# Reading a Two-Helix Minibinder, One Mutant at a Time

The target is a BTB domain-containing protein from the gambiae species complex, possibly shown as a single domain.

Target sequence: MDNSSISEIDQTALLVSHLAQMCMDADNADVTFIVKGEHLPAHRNILAARSEYFRALLYGGLKESKQNEIALDVPVEAFKFLMKYIYTGRLPLKQMKNTDILDILELAHQYGFIDLQTAISDYLCKDICMDNGNCKNQQFGNALPPRAGSKASNAGVHVLQGL

Starting binder, a minibinder: MSPEVKITIDYYQAVIKILRKGKDKEDYKYYLKFVEDKKEDLKEYIDDPDKRDFSPEVAEMFEELIEELEELIEKFEEEIEED

In silico complex, binder last:
Amino acid sequence: MDNSSISEIDQTALLVSHLAQMCMDADNADVTFIVKGEHLPAHRNILAARSEYFRALLYGGLKESKQNEIALDVPVEAFKFLMKYIYTGRLPLKQMKNTDILDILELAHQYGFIDLQTAISDYLCKDICMDNGNCKNQQFGNALPPRAGSKASNAGVHVLQGL
Amino acid sequence: MSPEVKITIDYYQAVIKILRKGKDKEDYKYYLKFVEDKKEDLKEYIDDPDKRDFSPEVAEMFEELIEELEELIEKFEEEIEED
Repeated sequence: MDNSSISEIDQTALLVSHLAQMCMDADNADVTFIVKGEHLPAHRNILAARSEYFRALLYGGLKESKQNEIALDVPVEAFKFLMKYIYTGRLPLKQMKNTDILDILELAHQYGFIDLQTAISDYLCKDICMDNGNCKNQQFGNALPPRAGSKASNAGVHVLQGL
Repeated sequence: MSPEVKITIDYYQAVIKILRKGKDKEDYKYYLKFVEDKKEDLKEYIDDPDKRDFSPEVAEMFEELIEELEELIEKFEEEIEED
């Protein structure tokens, strides 16, 4: 296929960069979460667009939908990671502690972020194989050389970055 | 199997994978409390009257998950005692 012509402009990387600057930024924020004593400003329309849980929480007629400050009893670092994921579609799993990954996996499950839960599960399968240096669960191809320091396949990384 | 059941199984499988990677002893008390809570949550999920009629294949998957969680509890209890 000849790709010498451009059929559309794609600046999604720039869009994500601008949304990242809004994450936990008080400018134009219309709700604040109180998590472990920290005040985390946020934007209702972004949260509701990305999560049915937050749509129901922030607009569903519950007591919290009328409040400018909402207390949540969740681990604060995992909640910050979830907020970054909501705004940007990115989650730096390789840089996170195991306890943080465990906590955000639980938040993803509780809050119904099924695509995130699946992506974390896929990452864990690939990371475990890379760490063990041996991914043989089949009789053929047994004893493949360890792939020290290798990253996950391009397909997995591409999916996470395509948002 | 229903989408909710599959999502639940996938969640517990991912939890187990993370916990098996847990090698920092300073985190073992956190992991122990977490896995004990998750084992009880899974038991309550399985025993819910509205969800009793799992297929034999799904029921076996839940049994395996309970066994893996119990193995992790034993692992973390032993490692904490050695400290």

Nothing here was tested at the bench: the structures and the effects on binding are all model predictions.

## V15L + I18S

Both mutations fell on the binder's helix 1. V15 packed against target L102. Nearby I18 reached further, touching N98, I101, L102 and L124 on the target. V15L kept the side chain greasy and made it slightly larger; I18S replaced a branched hydrocarbon with a small polar group.

Assessed V15L + I18S; the binder was predicted to underperform the parent sequence by a wide margin, so the parent stayed as it was. The model could not settle on a reliable placement for this mutant, so there were no new contacts to read. A likely contributor is the lost greasy bulk at position 18, though the pair was never separated.

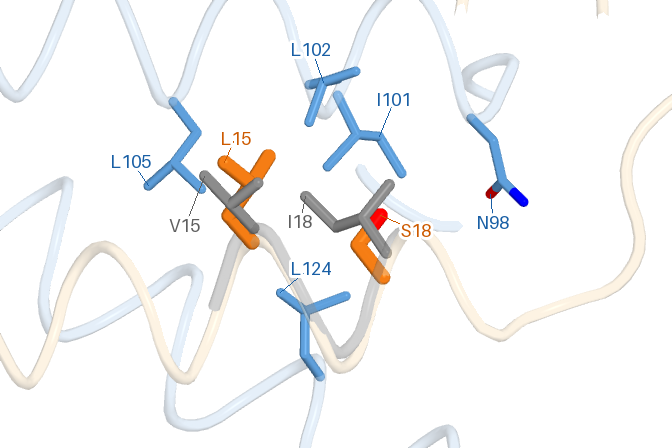
Close-up of V15L and I18S laid onto the earlier pose, with the old side chains gray, the new ones orange, and target residues N98, I101, L102, L105 and L124 blue. Throughout, dashed lines are the polar contacts of just the one model drawn; only those that persist from model to model count as bonds in the text.

## I7Q + F34L

I7, near the start of helix 1, packed on target I114, while its backbone hydrogen-bonded to target Q117. F34, on helix 2, lay against target L102 and E106. One mutation made a greasy residue polar; the other swapped an aromatic ring for a smaller aliphatic chain.

I7Q + F34L was expected to weaken binding severely, and the parent sequence was kept. Q7 held both original interactions and added a side-chain hydrogen bond to target Q117. L34 still met L102 but lost E106, and binder Y11 also came away from E106 as the pose moved. The smaller, ring-free side chain at 34 may have cost more than the new hydrogen bond returned, but the mutant cannot divide the blame.

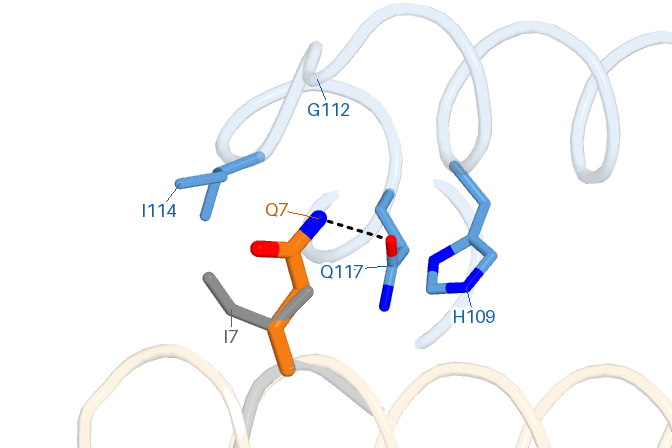
Close-up of I7Q with the old binder laid onto the new pose, showing target residues H109, G112, I114 and Q117.

## Y30F + Y31I

These neighbors sit on helix 2. Y30 packed on target T99 and hydrogen-bonded to target D103; Y31 packed on T99 and L102. Y30F removed only a hydroxyl, whereas Y31I removed a whole aromatic ring.

Y30F + Y31I within the binding region of the binder was predicted to disfavor binding to the target strongly, and neither mutation was carried forward. In the shifted pose, F30 and I31 had no lasting contact with the target, and binder D27 lost its packing on T99. Losing the ring at 31 is a plausible cause, but this mutant alone cannot clear Y30F.

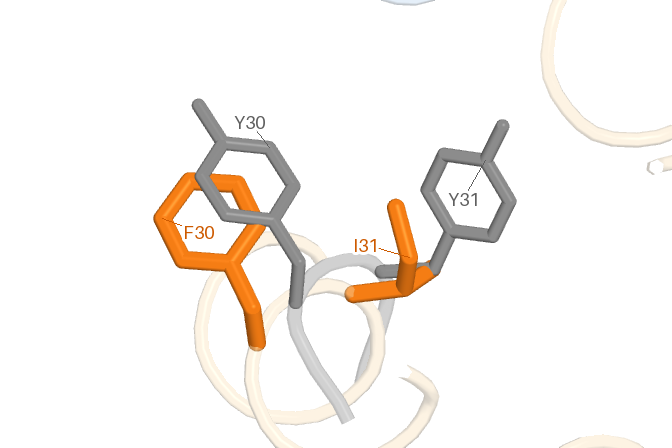
Close-up of Y30F and Y31I with the old binder laid onto the new pose, where no target residue is close enough to be drawn.

## K21N + Y30F

Y30F was tried again, now with a change toward the end of helix 1. K21 formed a salt bridge with target D127 and packed on target I128. Asparagine is shorter and uncharged. Y30 still had its packing on T99 and its hydrogen bond to D103.

Think of K21N + Y30F as a predicted upgrade to binding, a clear one; both mutations entered the parent sequence. The contacts do not explain why. N21 came only marginally near target N98, giving up the salt bridge, and F30 kept T99 without the bond to D103. The pose shifted, and binder D41 moved close to target E106, a pairing of like charges that would not normally help. The lesson is modest: in this combination, neither lost polar interaction was essential to the prediction.

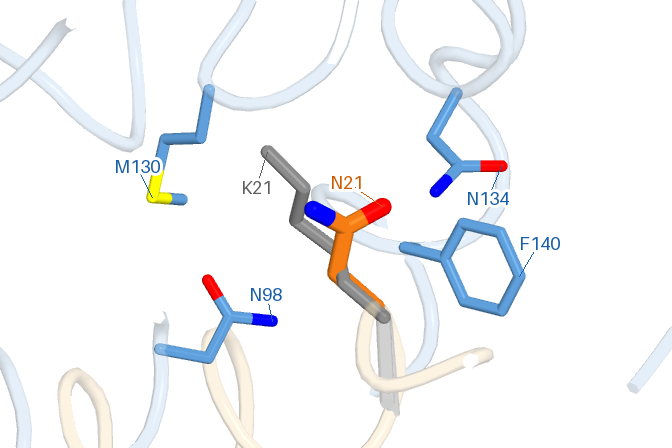
Close-up of K21N with the old binder laid onto the new pose, showing target residues N98, M130, N134 and F140.

## D10Q + Y11F

Both positions are on helix 1. D10 made only marginal contact with target Q117 and S121. Y11 packed on target L105, E106 and H109. D10Q exchanged a negative charge for a neutral amide, and Y11F kept the ring while dropping its hydroxyl.

The way I see it, D10Q + Y11F was a predicted gain for binding, again a clear one, and both mutations joined the parent sequence. Q10 now hydrogen-bonded to target Q117 and T118 and packed on Q117, T118 and S121. F11 kept all of the tyrosine's packing partners. Elsewhere, binder A14 packed on L105 and F34 on E106. A neutral amide probably suits this polar patch better than a carboxylate, although the contribution of Y11F was not isolated.

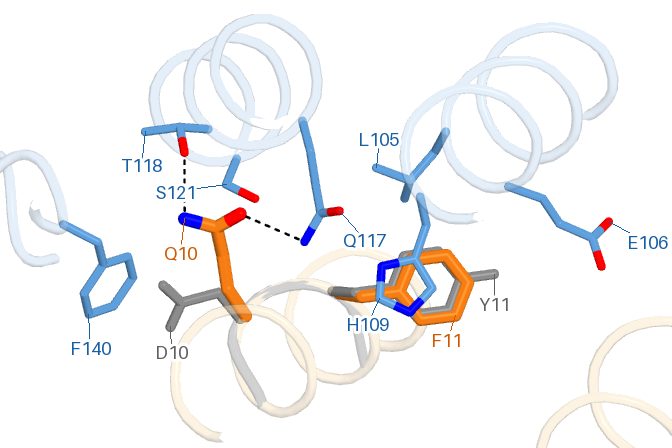
Close-up of D10Q and Y11F with the old binder laid onto the new pose, showing target residues L105, E106, H109, Q117, T118, S121 and F140.

## I7V + F30M

I7 still packed on target I114 and used its backbone to hydrogen-bond to Q117. F30, inherited from the earlier mutant, packed on target T99. Here the first side chain became slightly smaller, and the second stayed greasy but lost its ring.

The effect of I7V + F30M on binding, judged against the parent sequence, was a predicted reduction, plain rather than drastic. The parent was retained. V7 and M30 kept every listed contact of the residues they replaced; the recorded loss was binder Y31's packing on target N98. The contacts therefore explain little. Reduced bulk at 7 or the missing ring at 30 could each have mattered.

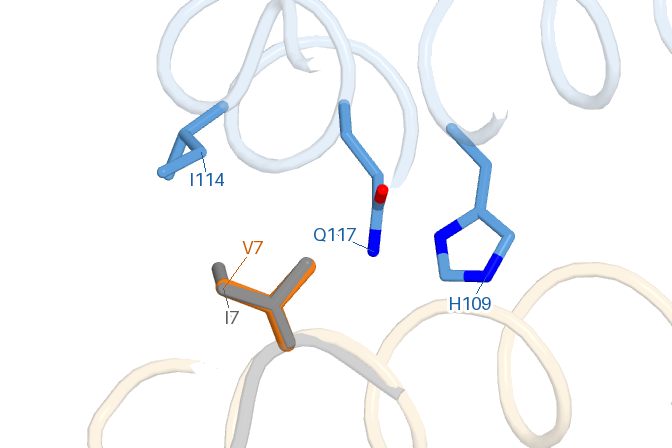
Close-up of I7V with the old binder laid onto the new pose, showing target residues H109, I114 and Q117.

## A14I + F34K

A14, on helix 1, was a small residue packed on target L105. F34, on helix 2, touched target L102 and E106. A14I added bulk, and F34K placed a positive charge near acidic target residues.

Assessed A14I + F34K; the binder was predicted to underperform the parent sequence, and neither mutation was kept. On paper the new contacts looked generous: I14 touched L105, Q117 and S121, and K34 still packed on L102 and E106 while forming salt bridges with D103 and E106. N21 also gained a backbone hydrogen bond to N98. But binder Q10 lost its packing on Q117 and T118 and its hydrogen bond to T118. The larger residue at 14 may have displaced Q10.

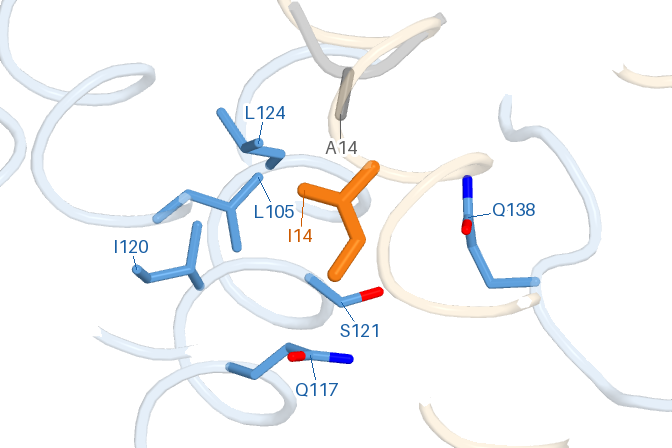
Close-up of A14I, showing target residues L105, Q117, I120, S121, L124 and Q138.

## K17T + D27M

K17, on helix 1, packed along target L124 and I128. D27, near the start of helix 2, packed on target T99. Threonine is shorter than lysine and uncharged; methionine replaces an acid with a flexible greasy chain.

K17T + D27M was expected to weaken binding greatly, so the parent sequence did not change. T17 kept I128 but lost L124. M27 still packed on T99, and binder Y31 lost N98. The shorter reach of threonine is a reasonable suspect, while the effect of D27M remains unresolved.

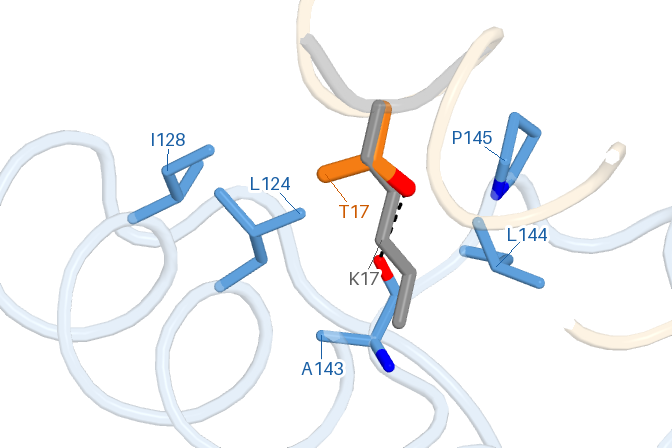
Close-up of K17T with the old binder laid onto the new pose, showing target residues L124, I128, A143, L144 and P145.

## F30Q + Y31I

Attention returned to the helix 2 pair. F30 packed on target T99, and Y31 on target N98 and L102. Both mutations removed aromatic rings, one leaving a polar amide and the other an aliphatic chain.

F30Q + Y31I within the binding region of the binder was predicted to disfavor binding to the target, with a large effect, and was not carried forward. Q30 made no lasting contact. I31 packed on T99 instead of N98 and L102, and binder F34 lost E106. The result fits a need for aromatic surface here, without saying which position mattered more.

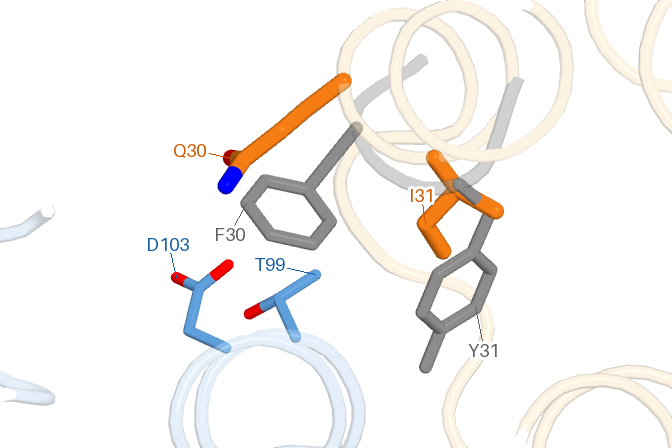
Close-up of F30Q and Y31I with the old binder laid onto the new pose, showing target residues T99 and D103.

## F11I + F34V

F11, on helix 1, packed on target L105, E106 and H109; F34, on helix 2, packed on L102 and E106. Both rings were exchanged for branched aliphatic side chains.

Think of F11I + F34V as a predicted downgrade to binding, and a large one; the parent sequence kept both phenylalanines. The binder adopted a different pose, in which I11 packed on Q117 and V34 was only marginally close to L102. Greasiness alone was apparently not enough: the smaller, ring-free side chains did not preserve the original packing.

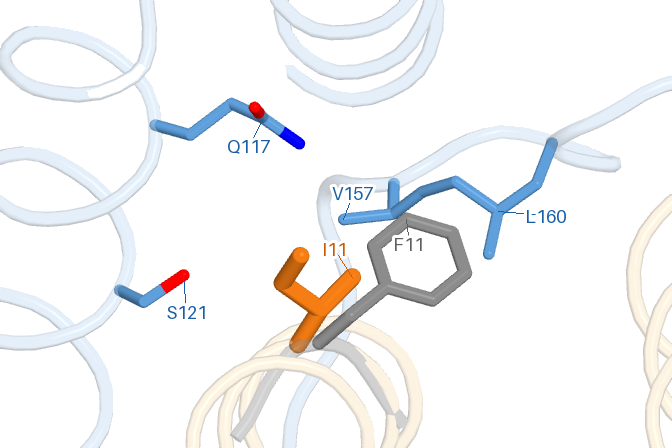
Close-up of F11I with the old binder laid onto the new pose, showing target residues Q117, S121, V157 and L160.

## P3L + Y31L

P3, at the beginning of helix 1, had no lasting target contact. Y31, on helix 2, packed on target N98 and L102. Both positions became leucine.

The way I see it, P3L + Y31L was a predicted loss for binding, a heavy one, and the parent sequence stood. L3 came only marginally near target I114, while L31 had no lasting contact. Binder D27 also lost T99, and D41 moved away from E106. The missing ring at 31 is the likelier problem, but P3L was not tested alone.

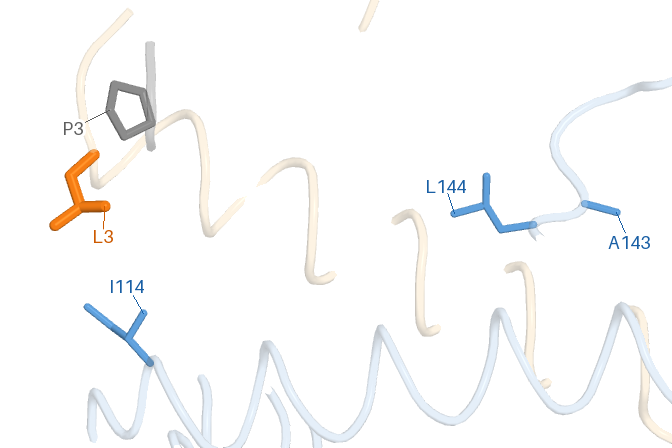
Close-up of P3L, showing target residues I114, A143 and L144.

## P3D + A14Y

P3 was again a residue without lasting target contact, this time changed to an acid. A14 packed on target L105, and A14Y put a large aromatic side chain in its place.

The effect of P3D + A14Y on binding, judged against the parent sequence, was a large predicted reduction, and both mutations were dropped. D3 still touched nothing steadily. Y14 packed on L105, Q117 and S121, but binder Q10 lost its hydrogen bonds to Q117 and T118 and its packing on Q117. Crowding from the bulky residue at 14 is a plausible reason, with P3D's share unknown.

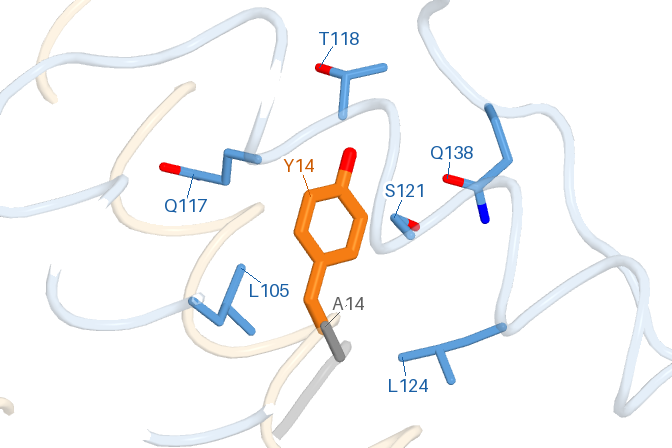
Close-up of A14Y, showing target residues L105, Q117, T118, S121, L124 and Q138.

## K17R + F34R

K17 packed on target L124 and I128, and F34 on L102 and E106. K17R preserved positive charge in a larger side chain; F34R replaced an aromatic ring with a charged group.

Assessed K17R + F34R; the binder was predicted to underperform the parent sequence, plainly but not drastically, and the parent was kept. R17 touched L124, C125 and I128. R34 packed on L102 and formed salt bridges with D103 and E106. Binder A14 gained S121 and K38 packed on E106, but Y31 lost both N98 and L102. The added charge pairing at 34 evidently did not offset the mutant's other costs, perhaps including the lost ring.

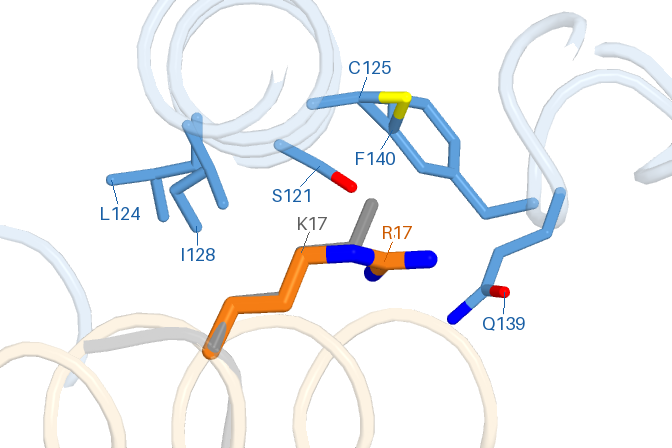
Close-up of K17R with the old binder laid onto the new pose, showing target residues S121, L124, C125, I128, Q139 and F140.

## I18V + L19E

I18, on helix 1, packed on target N98, I101, L102 and L124. Its neighbor L19 was only marginally close to L102. I18V trimmed a greasy side chain, and L19E introduced a negative charge.

I18V + L19E was expected to weaken binding severely, and neither mutation was retained. V18 kept N98, L102 and L124 but lost I101. E19 packed on L102, and binder Q10 lost its hydrogen bond to Q117. A charged group beside greasy L102 is a poor chemical match, and the smaller residue at 18 may also have hurt.

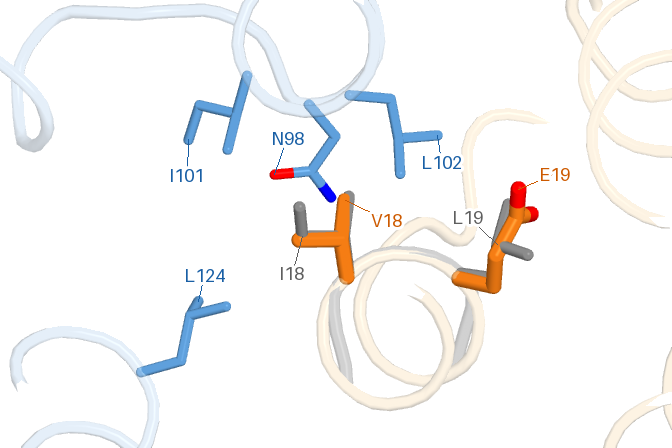
Close-up of I18V and L19E with the old binder laid onto the new pose, showing target residues N98, I101, L102 and L124.

## F11S + F30S

F11 packed on target L105, E106 and H109 from helix 1; F30 packed on T99 from helix 2. Both aromatic residues became serine, which is small and polar.

F11S + F30S within the binding region of the binder was predicted to disfavor binding to the target by a large margin, leaving the parent sequence intact. The model found no dependable placement, so the replacement contacts cannot be interpreted. Losing two aromatic side chains at once is a likely reason, but their separate costs are unknown.

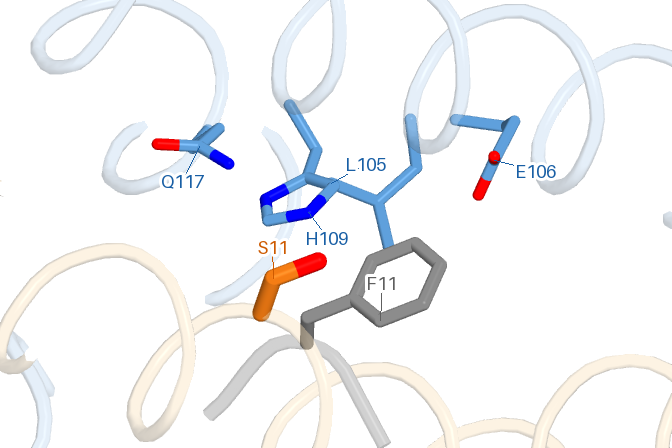
Close-up of F11S, showing target residues L105, E106, H109 and Q117.

## The Final Design

The best predicted design carried D10Q, Y11F, K21N and Y30F relative to the starting binder.

Final binder: MSPEVKITIQFYQAVIKILRNGKDKEDYKFYLKFVEDKKEDLKEYIDDPDKRDFSPEVAEMFEELIEELEELIEKFEEEIEED

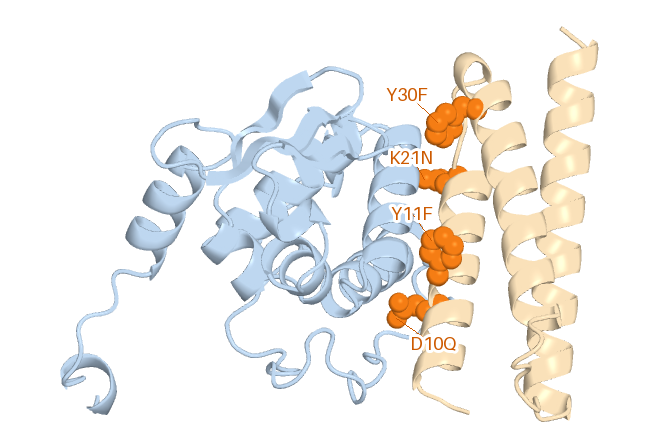
The whole final complex, with the target pale blue, the binder pale orange, and the side chains that differ from the start shown as orange spheres.

## What This Target Wants from a Binder

The predictions favor a greasy helix 1 face with a polar edge. Isoleucine at 7 and 18 held up best against the replacements tried, meeting target I114 and the N98, I101, L102 and L124 region. V15 also packs on L102, but its only replacement came alongside I18S, so its own requirement is unclear. At 10, a neutral amide suits target Q117, T118 and S121. Position 14 favors small alanine: both larger replacements added contacts yet disturbed Q10.

Aromatic side chains are favored at 11, 30, 31 and 34. Phenylalanine served well at 11 and 30, although Y30F also appeared in a losing mutant with Y31I. Every aliphatic replacement at 31, and every aliphatic or charged one at 34, fell in a losing mutant. Salt bridges from position 34 to D103 and E106 did not make up the difference.

Lysine at 17 remains the favored choice for reaching L124 and I128, whereas the salt bridge from K21 proved dispensable in the K21N + Y30F combination. The predictions also advise caution with P3, L19 and D27, though each was changed only alongside another mutation. Overall, they favor preserving well-matched packing over simply collecting contacts, and avoiding small polar replacements at the greasy positions.